# Reworking a nanobody against a helix-turn-helix domain protein, mutation by mutation

The target here is an HTH (helix-turn-helix) domain-containing protein from the archaeon Haloarchaeobius, and the binder is a nanobody, a single antibody domain that usually reaches its target through three loops, CDR1, CDR2 and CDR3. Every structure and binding effect below was computed; none of it was measured at the bench, so whether any of these designs really binds is unknown.

Target sequence: MAPTDSHPTDTRTAELWVRSHSPFGAAPERATVLDSLETLEEAGYFDDVAARLWGKRVGLSTMAARTEEGTEILDRVTDFRTWAERNDATIDQFFEKRMMDSQLVNESYLVQELPTLALAEYENGEVVHVAPCIIDGTLQTVEDRVATIEADAEGEIAQRELAPASVR

Starting nanobody: DVQLVESGGGLVQPGGSLRLSCAASESIMKSTPLAWYRQGPGEQRELVAVISRRGGTGYADSVKGRFTISRDNAKNMVYLLMSNLRPEDTAVYYCNRLFQTPWGQGTQVTVSS

A model of the two together, with the target as the first chain:
Amino acid sequence: MAPTDSHPTDTRTAELWVRSHSPFGAAPERATVLDSLETLEEAGYFDDVAARLWGKRVGLSTMAARTEEGTEILDRVTDFRTWAERNDATIDQFFEKRMMDSQLVNESYLVQELPTLALAEYENGEVVHVAPCIIDGTLQTVEDRVATIEADAEGEIAQRELAPASVR
Amino acid sequence: DVQLVESGGGLVQPGGSLRLSCAASESIMKSTPLAWYRQGPGEQRELVAVISRRGGTGYADSVKGRFTISRDNAKNMVYLLMSNLRPEDTAVYYCNRLFQTPWGQGTQVTVSS
């Protein structure tokens, strides 16, 4: 695998996951996140930036939980947990599994809870970062991670601007 | 030009289809992701579909497979094609820049037999 950051042949993508059903009004911090990511896409730092929506939870054992959308989301969470394990990060507080009671069928079932906002970054199709997370006991929010990405991108952009003058 | 104008709502039977339209400006179409929201009776506003400036789309689980968001940059229009409508889709539908205010008047969609 090629080194990360500044490798010109790497495909770098991002997914911003947003909860579709919550008390939304103006949310300046959230608006800044997507705008920042799309600006980075326009500048060429990301090859693609996608906004994805999810609900508050996905049931793990119900027929409704087995939809194509539910399966895709659960596969993502599995990939995120794999990333966290490999990188000594913790995401479990933001992706809890809980037992719920169904009032419709009077049964208990297991659900995967999902955060209101999450950012996943990929290089060559593999997860390279997930936010929110806890690393070394420190919470990294989506907003924190975007700030780090912006700083990294500024370094890459500065290196491009040192290219031969004939290109300018 | 900062206003987004929704149209195309109406009364439709369950299982029916309807296409909503959102008139925007060139500057809005080029500068920000666009979204459809809805607010049903007694409910909080819900984000139902988003389309990025590059045309990538996302949908809430409740509408995925039934609703399609699209954009026409030449006409400065965003659309929401709604199919297989259900009574729970009854709401005022709003078009807006993602995560932004203010809201337009919206367009009422009523699904009833």

Numbering simply counts along each chain as shown, so it won't match the usual antibody schemes. As for how the starting design sat, the honest answer is that the modelling gave no placement on the target worth trusting. Its CDR2 carried two neighbouring arginines, Arg53 and Arg54, and its CDR3 another, Arg97. Each round below was compared with the best design so far, which I'll call the parent.

## Arg53Tyr

The first mutation was Arg53Tyr, in the binder's CDR2. With it in place, the binder was predicted to bind the target worse than the parent did, so the starting design stayed the parent.

The swap trades a long, positively charged side chain for an aromatic, uncharged one. Neither version had a reliable placement, so there were no contacts to explain the drop. Loss of the positive charge is a possible reason, no more than that.

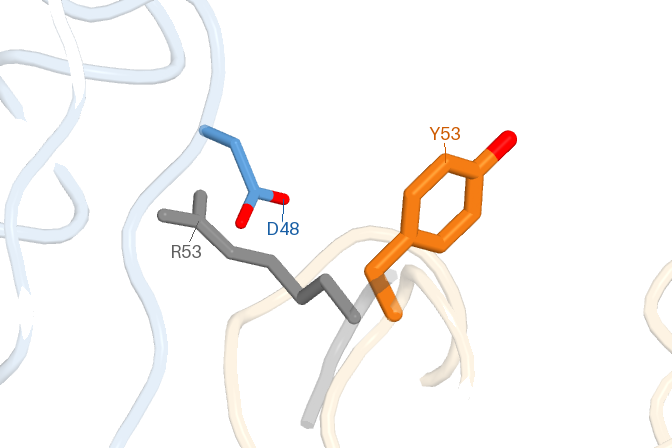
Arg53Tyr in close-up, with the old binder laid onto the new pose: old side chain gray, new one orange, and target residue Asp48 blue. Here and below, any dashes link polar atoms that lie close in one sampled model; the description keeps to bonds found in a majority of the models.

## Arg54Thr/Leu98Val

This round changed two loops at once: Arg54Thr in CDR2 and Leu98Val in CDR3. The double mutant was modelled as engaging the target less strongly than the parent did, and it was dropped.

Arg54Thr removed a positive charge, while Leu98Val only shortened a greasy side chain. Again there was no dependable pose before or after, and with both changes made together the predicted loss can't be pinned on either one.

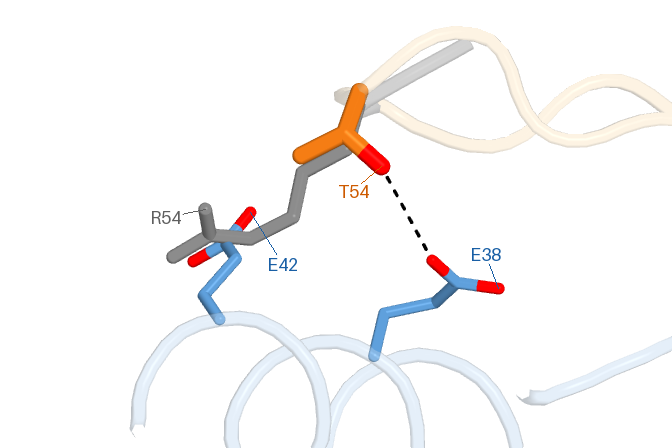
Arg54Thr in close-up, with the old binder laid onto the new pose and target residues Glu38 and Glu42 shown.

## Arg53Tyr/Gln100Lys

Arg53Tyr came back, this time paired with Gln100Lys in CDR3. If this pair were tested, the prediction is that it would come out behind the parent, which therefore stayed unchanged.

The pair removed a positive charge from CDR2 and added one in CDR3. Arg53Tyr had already been predicted to hurt on its own, so this result says little about Lys100. Without a trustworthy pose, the contacts were silent here too.

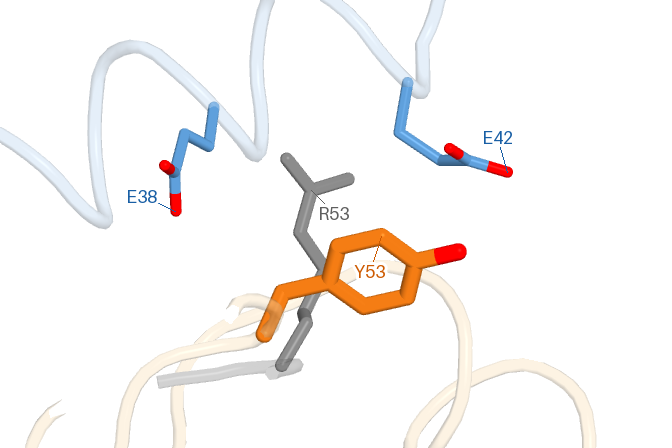
Arg53Tyr, from the double mutant, in close-up, with the old binder laid onto the new pose and target residues Glu38 and Glu42 shown.

## Tyr59Leu

Tyr59Leu sat at the end of CDR2 and swapped a large aromatic side chain with a polar tip for a smaller, purely greasy one. With it, the binder was predicted to bind the target better, and it became the new parent.

The old Tyr59 had no reliable placement. The new Leu59 came lightly up against the target's Leu53. Two greasy side chains meeting is reasonable chemistry, but so slight a touch probably isn't the whole explanation.

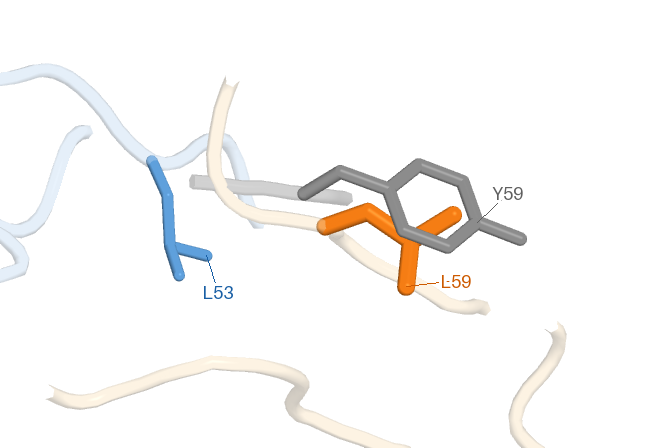
Tyr59Leu in close-up, beside target residue Leu53.

## Ser52Gly

Next came Ser52Gly, also in CDR2, which strips the side chain down to a hydrogen. This variant was predicted to engage the target less strongly than the parent did, so Ser52 stayed.

In the parent, Ser52 hydrogen-bonded to the target's Glu38. Glycine has no side chain to offer such a bond, and the modelled placement was no longer reliable. Loss of that polar contact is the likeliest reason for the drop.

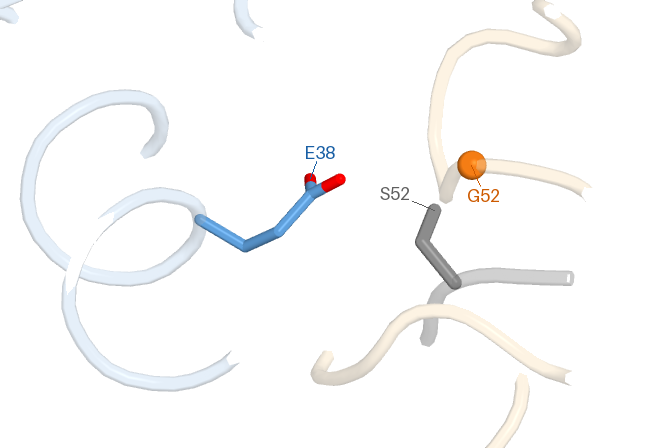
Ser52Gly in close-up, with target residue Glu38.

## Thr32Ser/Arg54Phe

Two loops changed again: Thr32Ser in CDR1 and Arg54Phe in CDR2. If tested, this double mutant would be expected to land behind the parent, and neither mutation was kept.

Before the change, Arg54 formed salt bridges with the target's Glu41 and Glu42 and lay against Glu42, while Thr32 made only a light touch on Asp35. Afterwards neither position had a dependable placement. Phenylalanine is bulky but uncharged, so it can't replace those salt bridges, which may well be the reason. Still, Thr32Ser was there too, and its share is unknown.

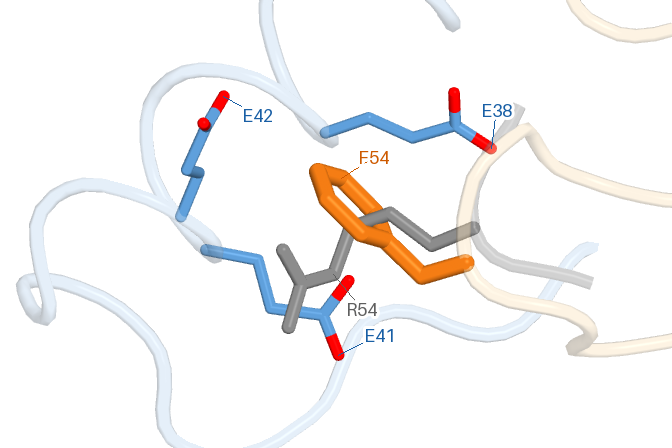
Arg54Phe in close-up, with target residues Glu38, Glu41 and Glu42.

## Gly58Ser/Gln100His

This pair put a small polar side chain into CDR2 (Gly58Ser) and an aromatic ring into CDR3 (Gln100His). It was predicted to bind the target far better than the parent did, and both mutations were carried forward.

Gly58 had only grazed the target's Ala51 and Leu53. Ser58 packed against Arg52 and hydrogen-bonded to the backbone of Leu53. At position 100, a glancing contact with the target's Ala31 became real packing.

The whole binder also shifted. Pro33 now rested on Glu38 and Val50 on Ala51, while Ser52 gave up Glu38 for the backbone of Ala51. Arg53 lost a salt bridge with Asp35 and a hydrogen bond to Thr39. The new contacts at both mutated positions plausibly helped, but the round can't divide the credit between them.

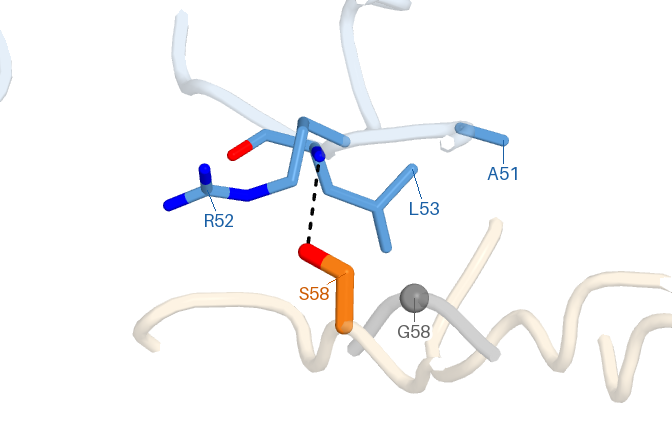
Gly58Ser in close-up, with target residues Ala51, Arg52 and Leu53.

## Ser58Trp

Ser58Trp replaced the newly gained serine with the largest side chain available. With tryptophan there, the binder was predicted to bind far worse, and Ser58 was retained.

The parent's Ser58 packed on the target's Arg52 and hydrogen-bonded to the backbone of Leu53. With Trp58 there was no reliable pose at all. The simplest inference is size: the spot suited a small polar side chain and probably had no room for a big aromatic one.

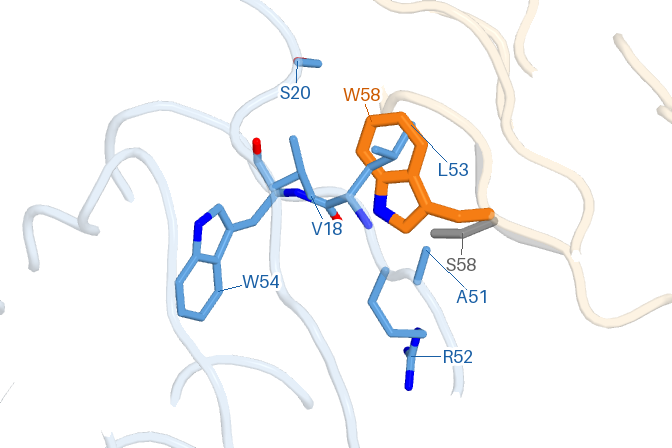
Ser58Trp in close-up, with the variant laid onto the earlier design's pose and target residues Val18, Ser20, Ala51, Arg52, Leu53 and Trp54 shown.

## Ser31Thr

Ser31Thr, in CDR1, kept the hydroxyl and added a methyl group. The variant was predicted to engage the target about as strongly as the parent did. With nothing gained, the parent kept its serine.

Ser31 lightly touched the target's Glu38; Thr31 lightly touched Glu42 instead. Arg53 stopped packing on Glu42, at no evident cost. Serine and threonine are close cousins, so a near tie is unsurprising.

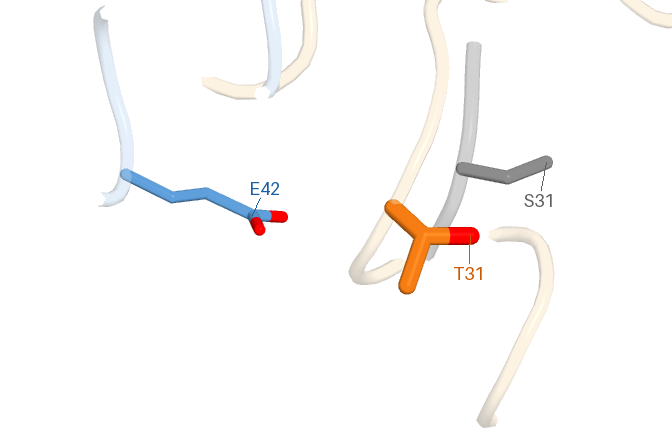
Ser31Thr in close-up, with target residue Glu42.

## Arg54Glu

Arg54Glu reversed the charge at a CDR2 position already seen twice in double mutants. If tested, it would be expected to fall far behind the parent, so Arg54 stayed.

In the parent, Arg54 made salt bridges with the target's Glu41 and Asp48, packed on Glu41 and hydrogen-bonded to the backbone of Asp47. Glu54 had no dependable placement. A negative side chain facing acidic residues should be repelled, which is the probable reason. This was also the first round to change Arg54 alone.

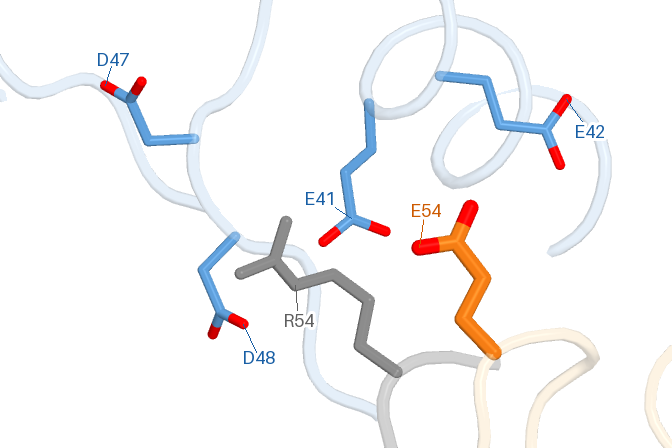
Arg54Glu in close-up, with target residues Glu41, Glu42, Asp47 and Asp48.

## Ser31Gly

Back in CDR1, Ser31Gly removed the side chain that threonine had preserved. With it in place, the binder was predicted to bind far worse, and the parent stood.

Position 31 itself hardly changed, since serine and glycine both only brushed the target's Glu38. The losses were elsewhere: Ser52 lost its hydrogen bond to the backbone of Ala51, Arg53 its packing on Glu42, and His100 its packing on Ala31. Glycine makes a loop more flexible, which might have loosened the fit, but the contacts don't show why the effect was so large.

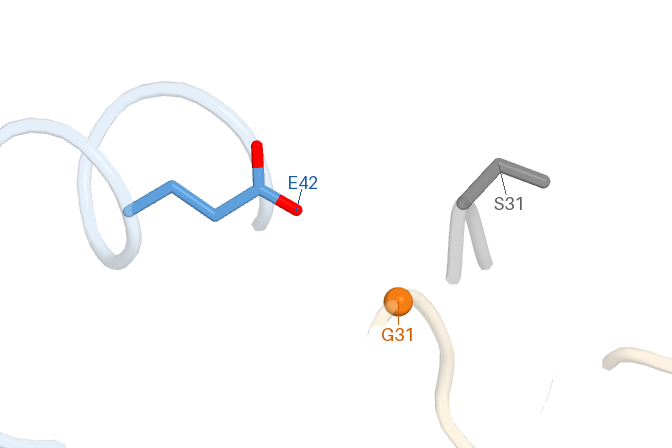
Ser31Gly in close-up, with target residue Glu42.

## Arg97Ser

Arg97Ser swapped a long, positive CDR3 side chain for a short, neutral one. This variant was predicted to engage the target far less strongly than the parent did, and it was discarded.

Arg97 had made only light contact with the target's Asp35, and Ser97 had no reliable pose. Losing a positive charge next to an acidic residue is a sensible explanation, though the modest contact alone wouldn't have foretold so large a drop.

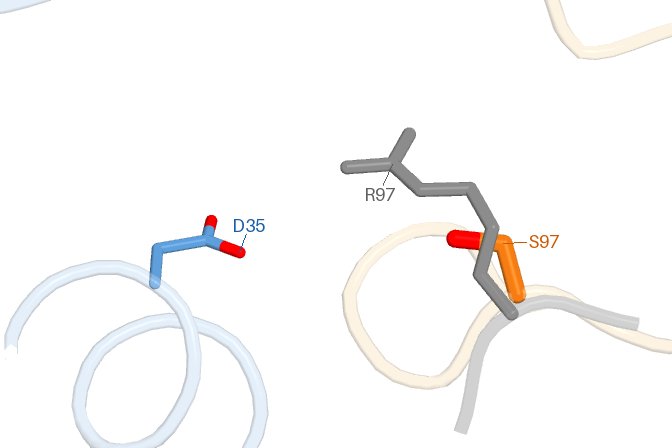
Arg97Ser in close-up, with the variant laid onto the earlier design's pose and target residue Asp35 shown.

## Gly56Thr

Gly56Thr gave a bare position in CDR2 a small side chain. If tested, it would be expected to come out ahead of the parent, and it became the new parent.

Gly56 had no steady contact with the target. Thr56 just reached Ala50, and away from the mutation Gln44, in the binder's framework, packed on Pro23. The extra contact may have helped, though it was slight.

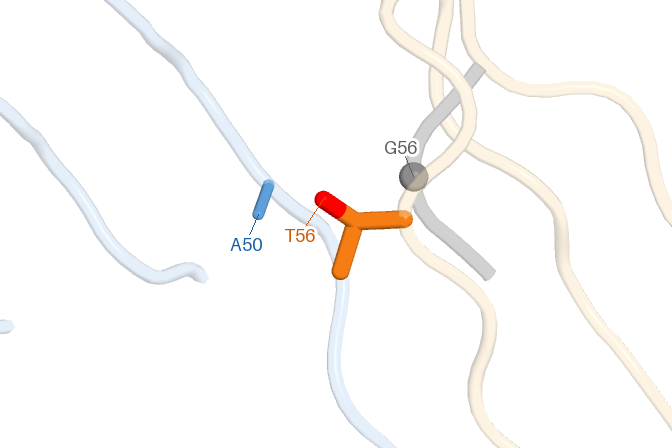
Gly56Thr in close-up, with target residue Ala50.

## Pro33Ile

Pro33Ile, in CDR1, exchanged a rigid ring for a longer, greasy branched side chain. With isoleucine there, the binder was predicted to bind better, so the mutation was kept.

Pro33 had packed on the target's Leu34 and Ala51; Ile33 held both and added Ala50. Nearby, Thr32 gained a hydrogen bond to Glu41 and packing on Val49, and Ser52 packed on Ala50. Phe99 lost its packing on Leu34. More greasy surface against a greasy patch is the likely gain.

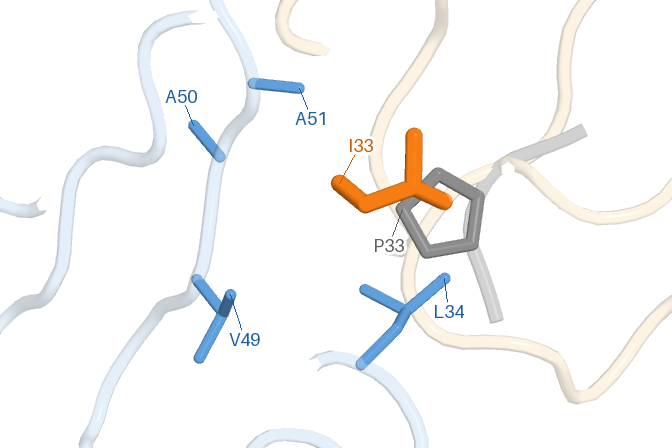
Pro33Ile in close-up, with target residues Leu34, Val49, Ala50 and Ala51.

## Arg97Lys

Arg97Lys revisited CDR3, this time keeping the positive charge. The variant was predicted to bind the target about the same as the parent, which was left as it was.

Arg97 made salt bridges with the target's Asp35 and Glu38, and Lys97 made the same two. Lys64, in the framework, also gained a salt bridge with Glu69, without a visible payoff. Taken with Arg97Ser, this suggests that positive charge is what matters here.

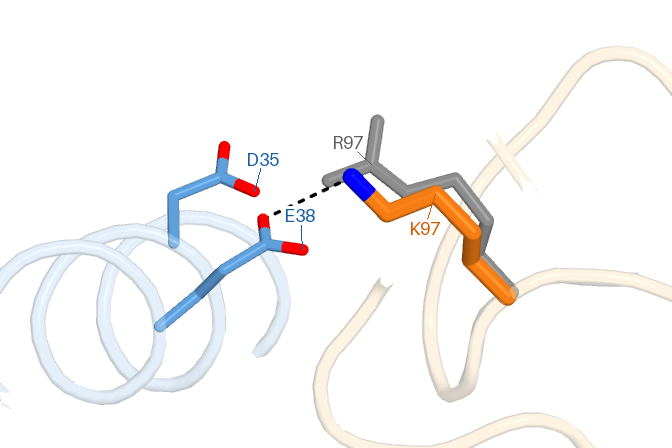
Arg97Lys in close-up, with target residues Asp35 and Glu38.

## The final design

The best design overall was the parent from the Pro33Ile round, carrying Tyr59Leu, Gly58Ser, Gln100His, Gly56Thr and Pro33Ile. It was predicted to bind far better than the start, this time with a confident pose.

Final nanobody: DVQLVESGGGLVQPGGSLRLSCAASESIMKSTILAWYRQGPGEQRELVAVISRRGTTSLADSVKGRFTISRDNAKNMVYLLMSNLRPEDTAVYYCNRLFHTPWGQGTQVTVSS

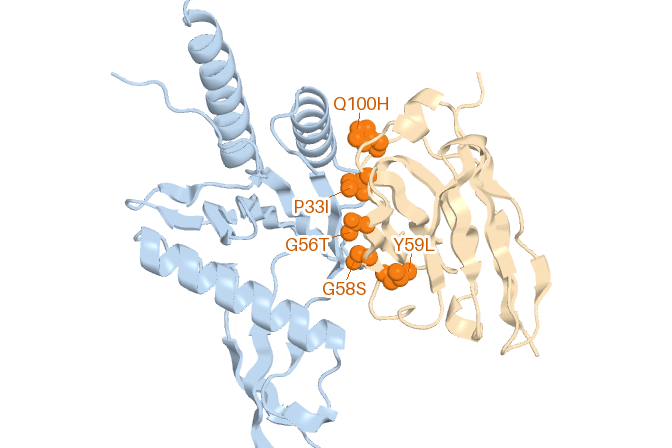
The whole final complex, with the target pale blue, the binder pale orange, and the side chains that differ from the start as orange spheres.

## What this target wants from a binder

The predictions favor positive charge facing the target's acidic stretch. In the final model, the binder's Arg53 pairs with Glu38, Glu41 and Glu42, Arg97 with Asp35 and Glu38, and Arg54 packs on Asp48 and bonds to the backbone of Asp47. Position 97 tolerated lysine but not serine. At 54, glutamate alone was predicted to be very harmful, and threonine and phenylalanine fared badly in company. Tyrosine at 53 did poorly both times, once alone.

Beside that charged area, the target offers a greasy patch. Ile33 fits against Leu34, Ala50 and Ala51, and Phe99 packs among Leu16, Val18, Ala31 and Leu117. Phe99 was never mutated, so its importance is inferred from contacts alone.

Around the target's Ala50 to Leu53, small side chains look best: serine at 52 and 58, threonine at 56. Glycine at 52 and tryptophan at 58 are both predicted to be poor choices. At 31, serine or threonine is favored over glycine. His100 is worth keeping, but its benefit was never separated from that of Ser58.